# Fitting an antibody to a nonpolar site on sulfide dehydrogenase

A surface rich in methionine, isoleucine, leucine and valine offers plenty of nonpolar area to bury, but few side chains that can orient a partner through hydrogen bonds. That is the problem posed by this patch of helices and loops on sulfide dehydrogenase from Candidatus Pelagibacterales. The binder is an antibody Fv, made of the variable domains VH and VL.

Target sequence: MKKNNFFYSLIVISILSFIPVKADQKFDLGKDLFLNKGNCAMCHMLADAQSSGMIGPNLNELRPDKMIIENVVKNGIGVMPAFEGMLSSEEIEAVAHYVSIAANN

Starting Fv: VH: QVQLVQSGAEVKKPGSSVKVSCKASGGSFNNHVHHWVRQAPGQGLEYLGYIMPVPDMTNYNEKFKGRVTITADKSTSTAYMELSSLRSEDTAVYYCARGRTNDNHDPFDYWGQGTMVTVSS VL: DVVMTQSPLSLPVTLGQPASISCRSSQSLLDLFGQIYLYWFQQRPGQSPRRLIYKASNRDSGVPDRFSGSGSGTDFTLKISRVEAEDVGVYYCMQGLKAPFTFGQGTKLEIK

This is the structural model for those sequences.
Amino acid sequence: MKKNNFFYSLIVISILSFIPVKADQKFDLGKDLFLNKGNCAMCHMLADAQSSGMIGPNLNELRPDKMIIENVVKNGIGVMPAFEGMLSSEEIEAVAHYVSIAANN
Amino acid sequence: QVQLVQSGAEVKKPGSSVKVSCKASGGSFNNHVHHWVRQAPGQGLEYLGYIMPVPDMTNYNEKFKGRVTITADKSTSTAYMELSSLRSEDTAVYYCARGRTNDNHDPFDYWGQGTMVTVSS
Amino acid sequence: DVVMTQSPLSLPVTLGQPASISCRSSQSLLDLFGQIYLYWFQQRPGQSPRRLIYKASNRDSGVPDRFSGSGSGTDFTLKISRVEAEDVGVYYCMQGLKAPFTFGQGTKLEIK
Repeated sequence: MKKNNFFYSLIVISILSFIPVKADQKFDLGKDLFLNKGNCAMCHMLADAQSSGMIGPNLNELRPDKMIIENVVKNGIGVMPAFEGMLSSEEIEAVAHYVSIAANN
Repeated sequence: QVQLVQSGAEVKKPGSSVKVSCKASGGSFNNHVHHWVRQAPGQGLEYLGYIMPVPDMTNYNEKFKGRVTITADKSTSTAYMELSSLRSEDTAVYYCARGRTNDNHDPFDYWGQGTMVTVSS
Repeated sequence: DVVMTQSPLSLPVTLGQPASISCRSSQSLLDLFGQIYLYWFQQRPGQSPRRLIYKASNRDSGVPDRFSGSGSGTDFTLKISRVEAEDVGVYYCMQGLKAPFTFGQGTKLEIK
């Protein structure tokens, strides 16, 4: 006689409503730019990025304001190069957004 | 305890190239900016450019119009400056110098002993 | 490029007397953090340059306290309160705000 195998218990999976939390897409873009296209992590320590660069200031200690970060990333200072022309205005703003939040925890 | 030791004096003909070395000891090499400066006999100081060995980033004084190349060898803690298409006006002492790290990019806290490069026919 | 102008270019001084060297930049050396990217170097005869002052007014380690730097914006001064024989040499100001970094012409300090 054939097995009675097809009475599967319907496991009612309680689908918890996963309301997607709106990610801060600018923060995520800024972090990606900090680690990759901007390569900021090679010169700057920033705990959120797990970066250990020592040429530039530790950003968790400096705690720079977003507008200051935008200006310095755009124009450069000392041995820090200007990123205007390599990063777009939107990318510079995204990096500044990320750093201003991450440096303050 | 930081020491920058440069290669010896060189005599070169016009149109040739020279490559000066600068070996760092007594401190981190990778986490510093390494600068090159020259001084013609009886003249002032002139900036050539820099390298960050990490992330292998360079900047050059445009006055040399692509004749200067600065490189680094992390495995030997040595920076190099090469000047091509030499002219008699390139006769100078060439210095390497290091900047302090992690605070405000203060340059030139340690200097090499200098390398005399003489360009004559 | 930022132009750095020193005066005087030749400075004969009597031992024990003060000396003052002026440096002027073609643009402000103040950044948005309030830091001033002006540096002073001493080059004794036959030697490499030595940094004396960083960020306009801070003496490097081992620099005698008779050396002081001051100024803001575009006008800067190096002072030696009492010149000693070992102070003979050429003094350079430099801006470190914008690459290429640029030096003043130098001031040759000599003992009368």

Antibody residues are labelled VH or VL, and numbering runs sequentially along each chain. All structures are predictions, and changes in binding are judged by scoring the modelled interface, with nothing measured at the bench.

In the starting design, our first baseline, both domains converge on the target loop I77, G78 and V79. VH Y50 hydrogen-bonds to the backbone of V79, and the backbone of VL L97 to that of G78. CDR-L1 reaches the helix around target I68, while VH also meets target M42, C43, M54 and I55.

## 1. VH M57I and VL L32P

With VH M57I and VL L32P, the candidate outperforms the baseline in silico. VH position 57 gives up its contact with target P81. In CDR-L1, leucine lay against the polar target N71, whereas proline meets I68 and V72. A compact ring plausibly suits these nonpolar helix residues, although either edit could be responsible. Both enter the baseline.

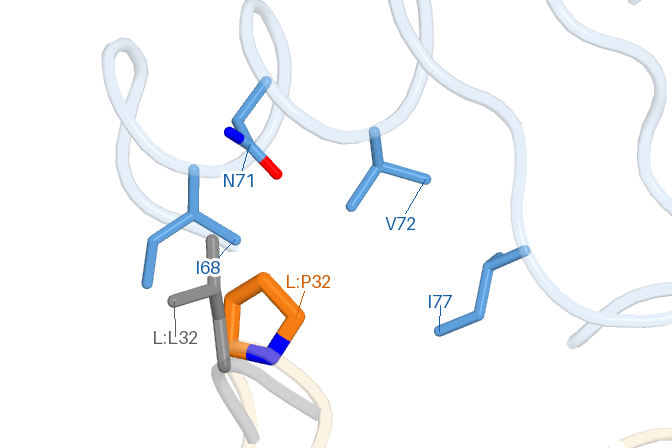
VL L32P near target I68, N71 and V72, with the old side chain gray, the new one orange and the target residues blue. The close-ups each come from a single predicted structure, whose polar contacts are dashed; the description keeps to bonds found in a majority of the models.

## 2. VH V54Y and VL L97P

Computed binding goes down with VH V54Y and VL L97P, so neither is kept. The CDR-H2 tyrosine rests on target M42, which valine only grazed, but neighbouring VH P55 loses target C43. In CDR-L3, proline preserves the backbone hydrogen bond to target G78 and drops leucine's contact with I77. The lost packing may outweigh the gain.

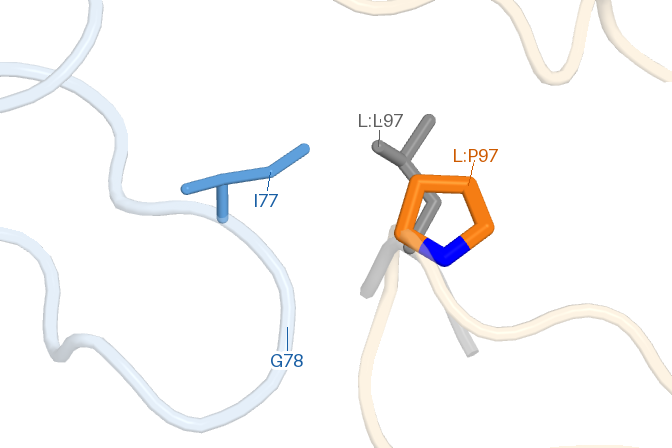
VL L97P beside target I77 and G78.

## 3. VH T101I, VH D106Y and VL P32L

Combining VH T101I and D106Y with the reversion VL P32L is predicted to be very harmful, and the baseline stays. The CDR-H3 isoleucine reaches target I55, while VH position 106 remains uninvolved. Restoring leucine in VL trades target V72 for N71. That fits a preference for proline, though removing polar side chains from CDR-H3 could also be costly.

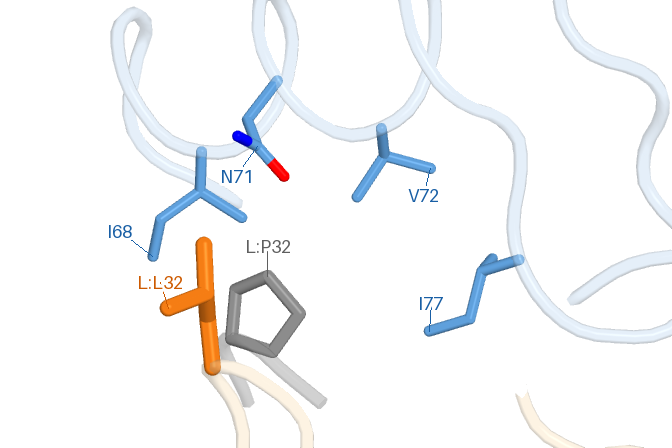
VL P32L against target I68, N71 and V72.

## 4. VH N31V, VH H35V and VL D31L

The candidate carrying VH N31V, VH H35V and VL D31L is far inferior by the score and is discarded. In the baseline, VH N31 skims target M54 and I55, VH H35 skims V79, and VL D31 lies against I77. The edited antibody cannot be placed reliably on the target, leaving no new contacts to explain the drop.

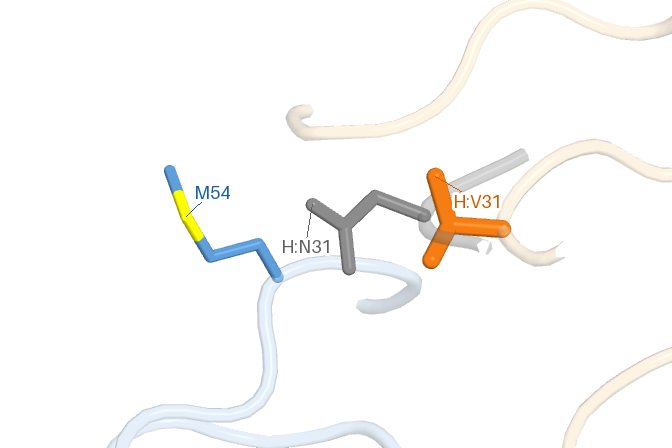
VH N31V shown with target M54.

## 5. VL F33L and VL Y37F

Together, the CDR-L1 edits VL F33L and Y37F leave computed binding about the same. Leucine keeps target L62 and I68 but no longer reaches P64, and phenylalanine meets target I77 as tyrosine did. Both the P64 contact and the hydroxyl seem dispensable. A tie does not replace the baseline.

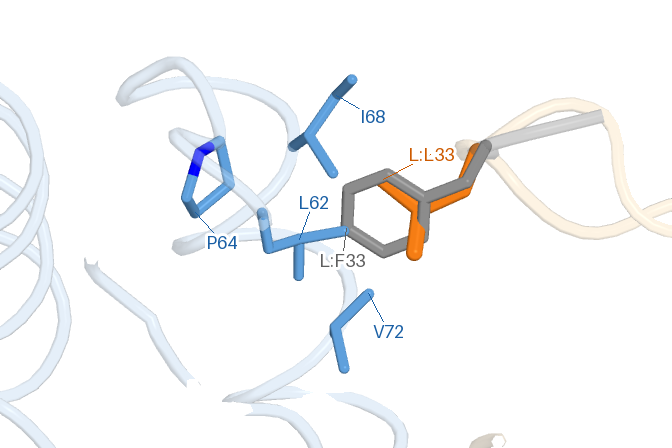
VL F33L among target L62, P64 and I68.

## 6. VH N102D and VH H105F

The CDR-H3 pair VH N102D and H105F is predicted to be harmless, without improving on the baseline. Position 102 loses its backbone hydrogen bond with target M54. Phenylalanine settles against target P57, whereas histidine only brushed I55 and V79. These changes may cancel, or both may matter little. Neither is kept.

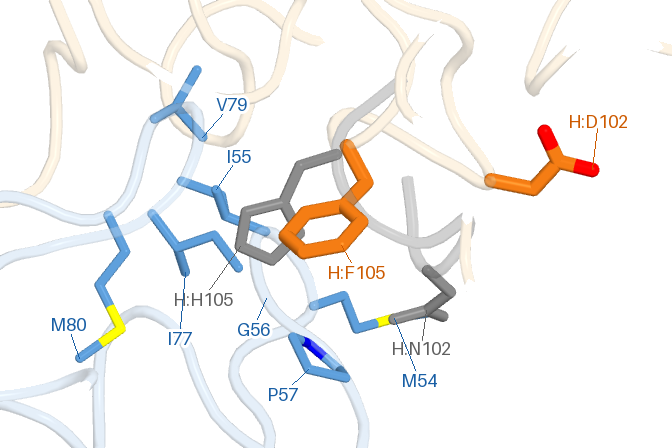
VH H105F and N102D near target M54, I55, P57 and V79.

## 7. VH V54F and VL Y37I

With VH V54F and VL Y37I, the candidate matches the baseline in silico and is set aside. The new VH ring makes only glancing contact with target I55. The VL isoleucine no longer holds target I77, suggesting that an aromatic contact from this position is not essential.

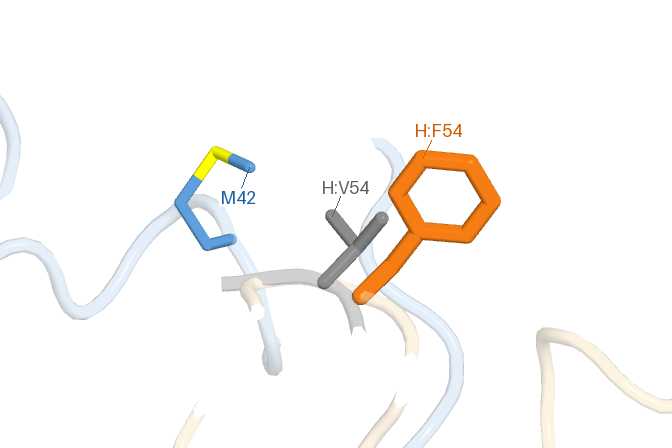
VH V54F shown with target M42.

## 8. VH N31D, VH N102I and VL Y37F

Computed binding holds steady after VH N31D, VH N102I and VL Y37F. Both new VH side chains lean on target M54, although position 102 loses its backbone bond there. VH T101 gains hydrogen bonds to the backbone of target I55, and VL F37 retains I77. A busier interface need not score better, and the baseline stands.

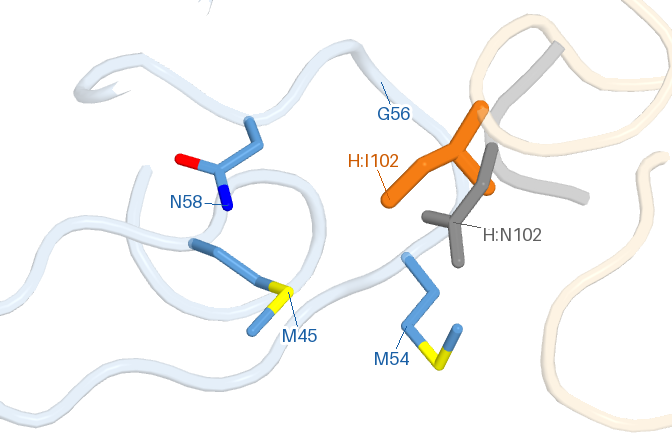
VH N102I near target M45, M54, G56 and N58.

## 9. VH Y50I, VL P32H and VL G96D

An Fv with VH Y50I, VL P32H and VL G96D is predicted to bind more weakly and is dropped. Lacking tyrosine's hydroxyl and reach, isoleucine loses the hydrogen bond to target V79 and most of the packing there. VH M52 also releases target I55. The VL histidine keeps target I68 but not V72, and the aspartate brings a charge near G78 with little contact. Any of these could contribute.

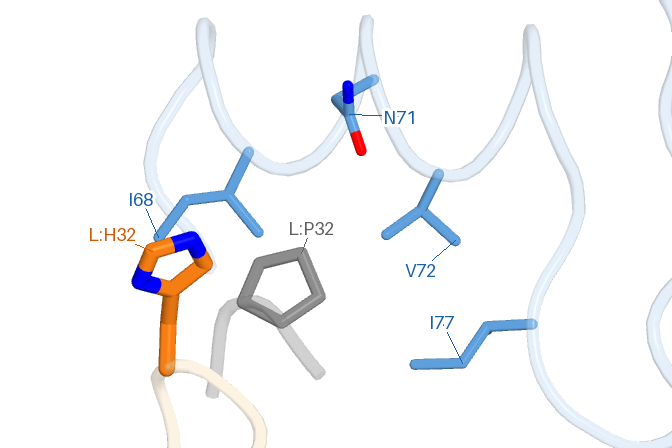
VL P32H beside target I68, N71 and V72.

## 10. VH T101D, VH H105I and VL A99V

The combination of VH T101D, VH H105I and VL A99V is superior by the score. Direct contacts hardly explain why: aspartate loses threonine's faint touch on target M54, isoleucine only grazes P57, and valine, like alanine, skims G78. However, the unedited VH N104 now lies against target I55, so CDR-H3 may sit more favorably. All three edits join the baseline.

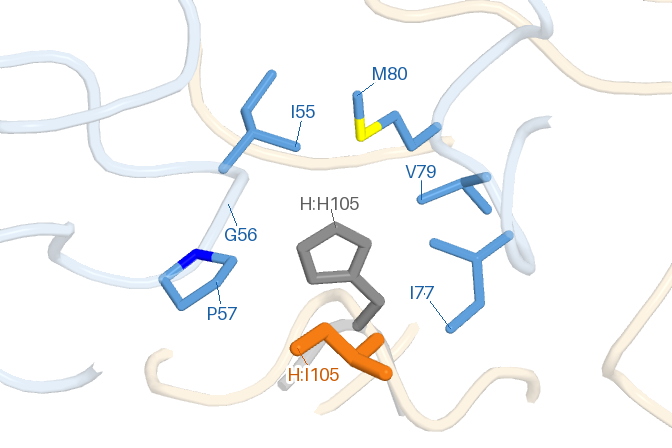
VH H105I near target I55, P57 and V79.

## 11. VH V54F

On its own, VH V54F makes no appreciable difference to computed binding and is not adopted. The ring engages target M42 more fully than valine did. Elsewhere, VH N31 meets target M54, VH V33 meets I55, and VH N104 hydrogen-bonds to the I55 backbone. Position 54 appears to have room for a ring without needing one.

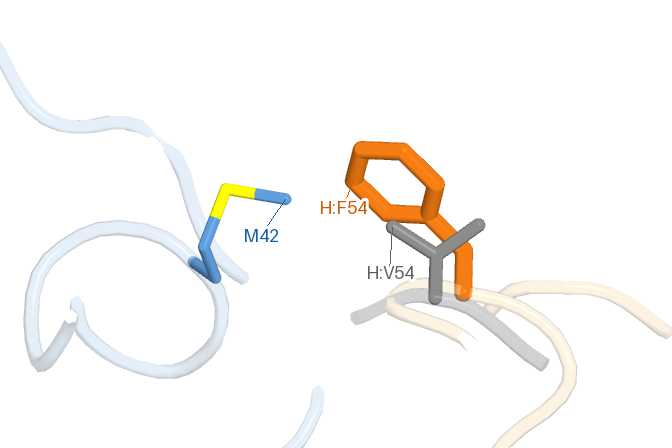
VH V54F next to target M42.

## 12. VL Y37M, VL G96N and VL F101L

VL Y37M, G96N and F101L together are neutral by the score, leaving the baseline unchanged. Methionine loses target I77, leucine loses G78 and V79, and asparagine remains marginal at G78. VL P32 and L97 also release target I68 and I77, respectively. The VH contacts with M54 and I55 seen in candidate 11 reappear and may compensate.

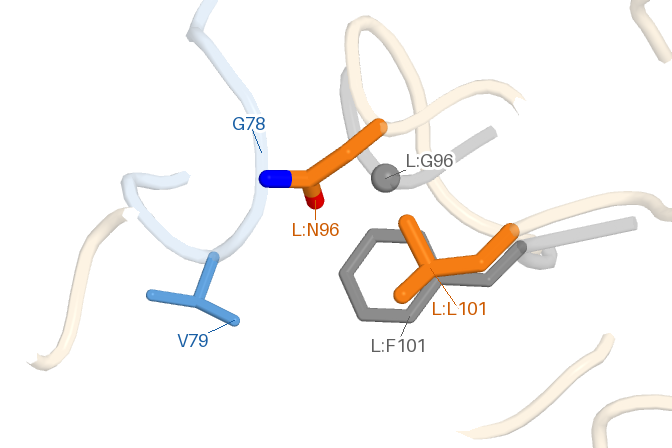
VL F101L and G96N beside target G78 and V79.

## 13. VH I105Y, VL D31L and VL V99N

Computed binding goes down sharply with VH I105Y, VL D31L and VL V99N, and all are rejected. The contacts do not explain this. Tyrosine spreads across target I55, G56, P57 and V79 and forms a backbone bond with I55, asparagine bonds to the G78 backbone, and leucine retains I77. VL D31L was also in candidate 4, which makes it a suspect without isolating its effect.

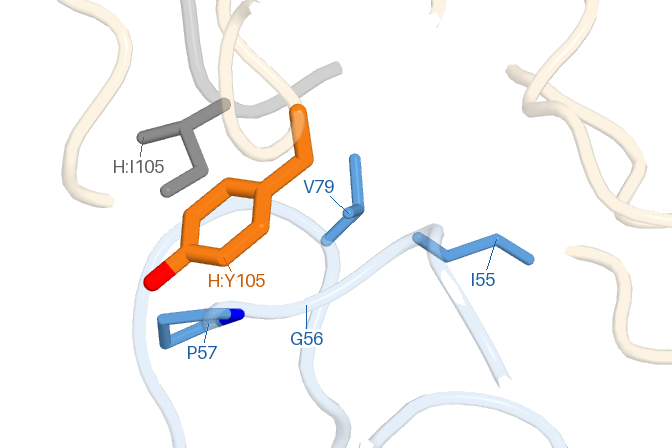
VH I105Y among target I55, G56, P57 and V79.

## 14. VL Y37K

With VL Y37K alone, the Fv is predicted to bind more tightly and becomes the baseline. Lysine gives up target I77 and finds no lasting partner. VL P32 loses target I68, VL F33 loses P64 and VL L97 loses I77, while VH N31, V33 and N104 gain contacts with M54 or I55.

Those gains also appeared in neutral candidates, so they are an incomplete explanation. Since candidates with phenylalanine, isoleucine or methionine here only tied, lysine's charge or preference for solvent may be what helps.

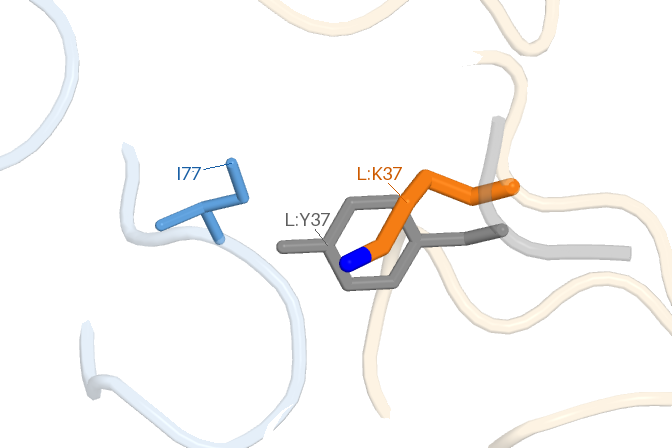
VL Y37K shown with target I77.

## 15. VH N104Y and VL L97E

Pairing VH N104Y with VL L97E gives a candidate that underperforms in silico and is not kept. Asparagine both touched target I55 and bonded to its backbone, whereas tyrosine lies on G56 and P57. Glutamate preserves the backbone bond to target G78 but places a charge beside a nonpolar loop. Either change could account for the decline.

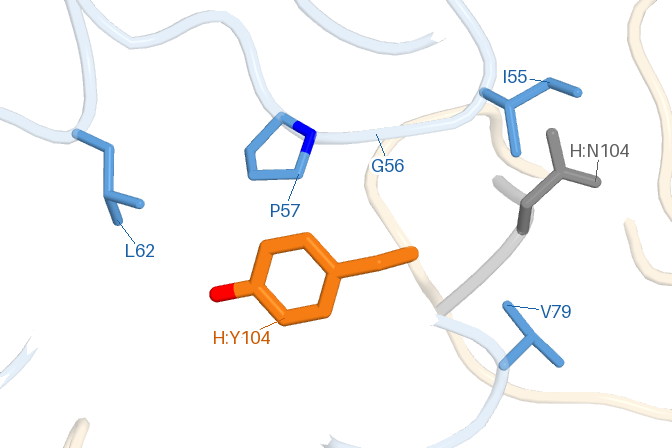
VH N104Y near target I55, G56 and P57, with the old binder superimposed on the new pose.

## 16. VL D31L and VL P32Y

The double edit VL D31L and P32Y is predicted to be harmful, so the baseline holds. Leucine still meets target I77, but VL F33 loses its own contact there. Tyrosine touches target I68 in place of proline's N71 and V72. Like leucine and histidine before it, tyrosine misses V72, hinting that this contact or proline's rigid backbone matters.

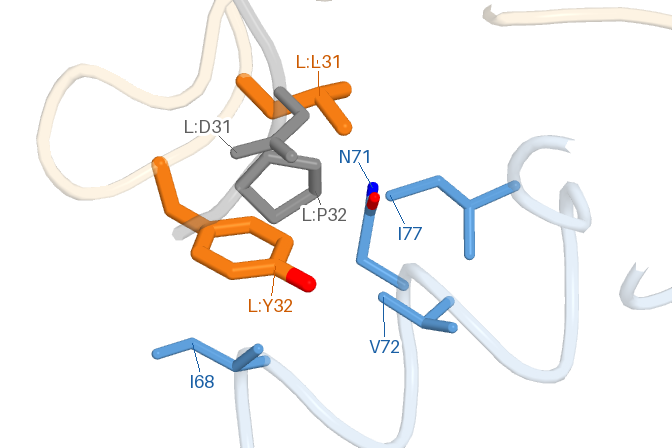
VL P32Y and D31L near target I68, N71, V72 and I77.

## 17. VH N104T and VL G96Y

After VH N104T and VL G96Y, the candidate is inferior by the score and is discarded. Threonine keeps both the packing and the hydrogen bond at target I55, and tyrosine adds contact with V79, so the contacts give no clear reason. Replacing a flexible glycine with a bulky residue might strain CDR-L3.

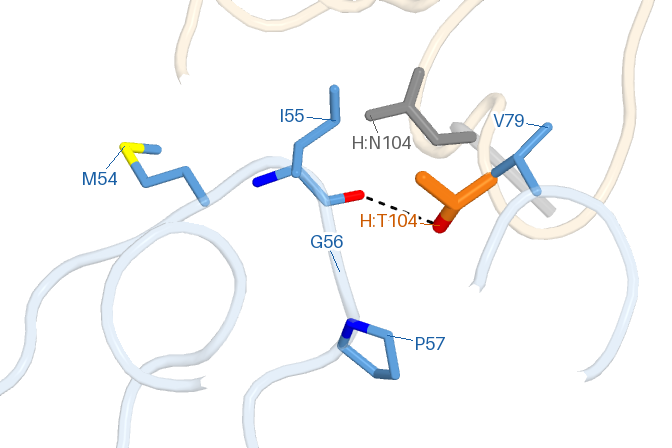
VH N104T beside target M54, I55 and G56.

## 18. VH F108L

VH F108L leaves computed binding essentially unchanged. Neither side chain engages the target from this CDR-H3 position, and the smaller nonpolar residue seems to be tolerated. The baseline keeps its phenylalanine.

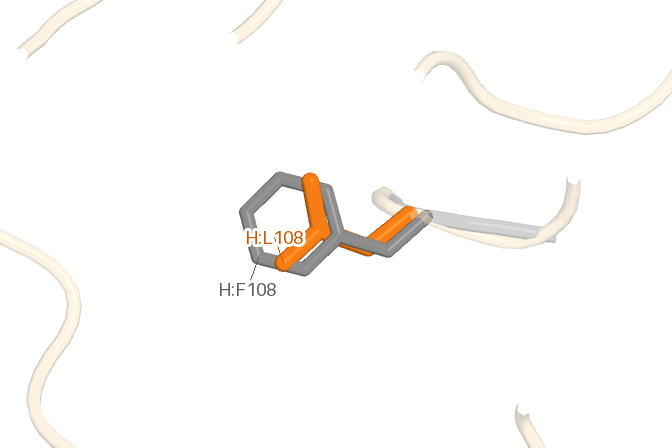
VH F108L, with no target residue near enough to be drawn.

## The final design and what the target wants

Candidate 14 is the best design overall and far outperforms the starting Fv in silico, with a confidently predicted interface. It carries VH M57I, T101D and H105I, together with VL L32P, Y37K and A99V.

Final Fv: VH: QVQLVQSGAEVKKPGSSVKVSCKASGGSFNNHVHHWVRQAPGQGLEYLGYIMPVPDITNYNEKFKGRVTITADKSTSTAYMELSSLRSEDTAVYYCARGRDNDNIDPFDYWGQGTMVTVSS VL: DVVMTQSPLSLPVTLGQPASISCRSSQSLLDPFGQIKLYWFQQRPGQSPRRLIYKASNRDSGVPDRFSGSGSGTDFTLKISRVEAEDVGVYYCMQGLKVPFTFGQGTKLEIK

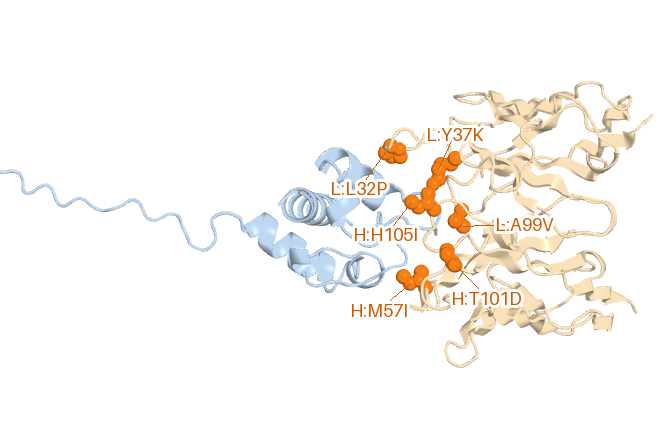
The final complex, with the target pale blue, the binder pale orange and the side chains that differ from the start as orange spheres.

The predictions favor a binder that covers nonpolar side chains while hydrogen-bonding to exposed loop backbone. At the central loop, VH Y50 supplies a ring and a hydroxyl for target V79, VL L97 bonds to G78, VL F101 covers both, and VL D31 rests on I77. The nonpolar VH V33 and M52 bridge target V79 and I55, and VH P55 covers M42 and C43. Asparagines serve the neighbouring loop, VH N31 against target M54 and VH N104 bonded to I55. On the helical side, the favored arrangement is proline at VL 32 against target V72 and a sizeable nonpolar residue at VL 33 against L62 and I68.

The only improvement traced to a single edit is lysine at VL 37, which has no stable partner on the target. Extra contact is no guarantee of a predicted gain, as the aromatic residues at VH 54 and 105 show. The predictions argue against leucine at VL 31, aspartate or tyrosine at VL 96, and the replacements tried for VL P32, VL L97, VH Y50 and VH N104, although each of these cautions rests on edits made in combination.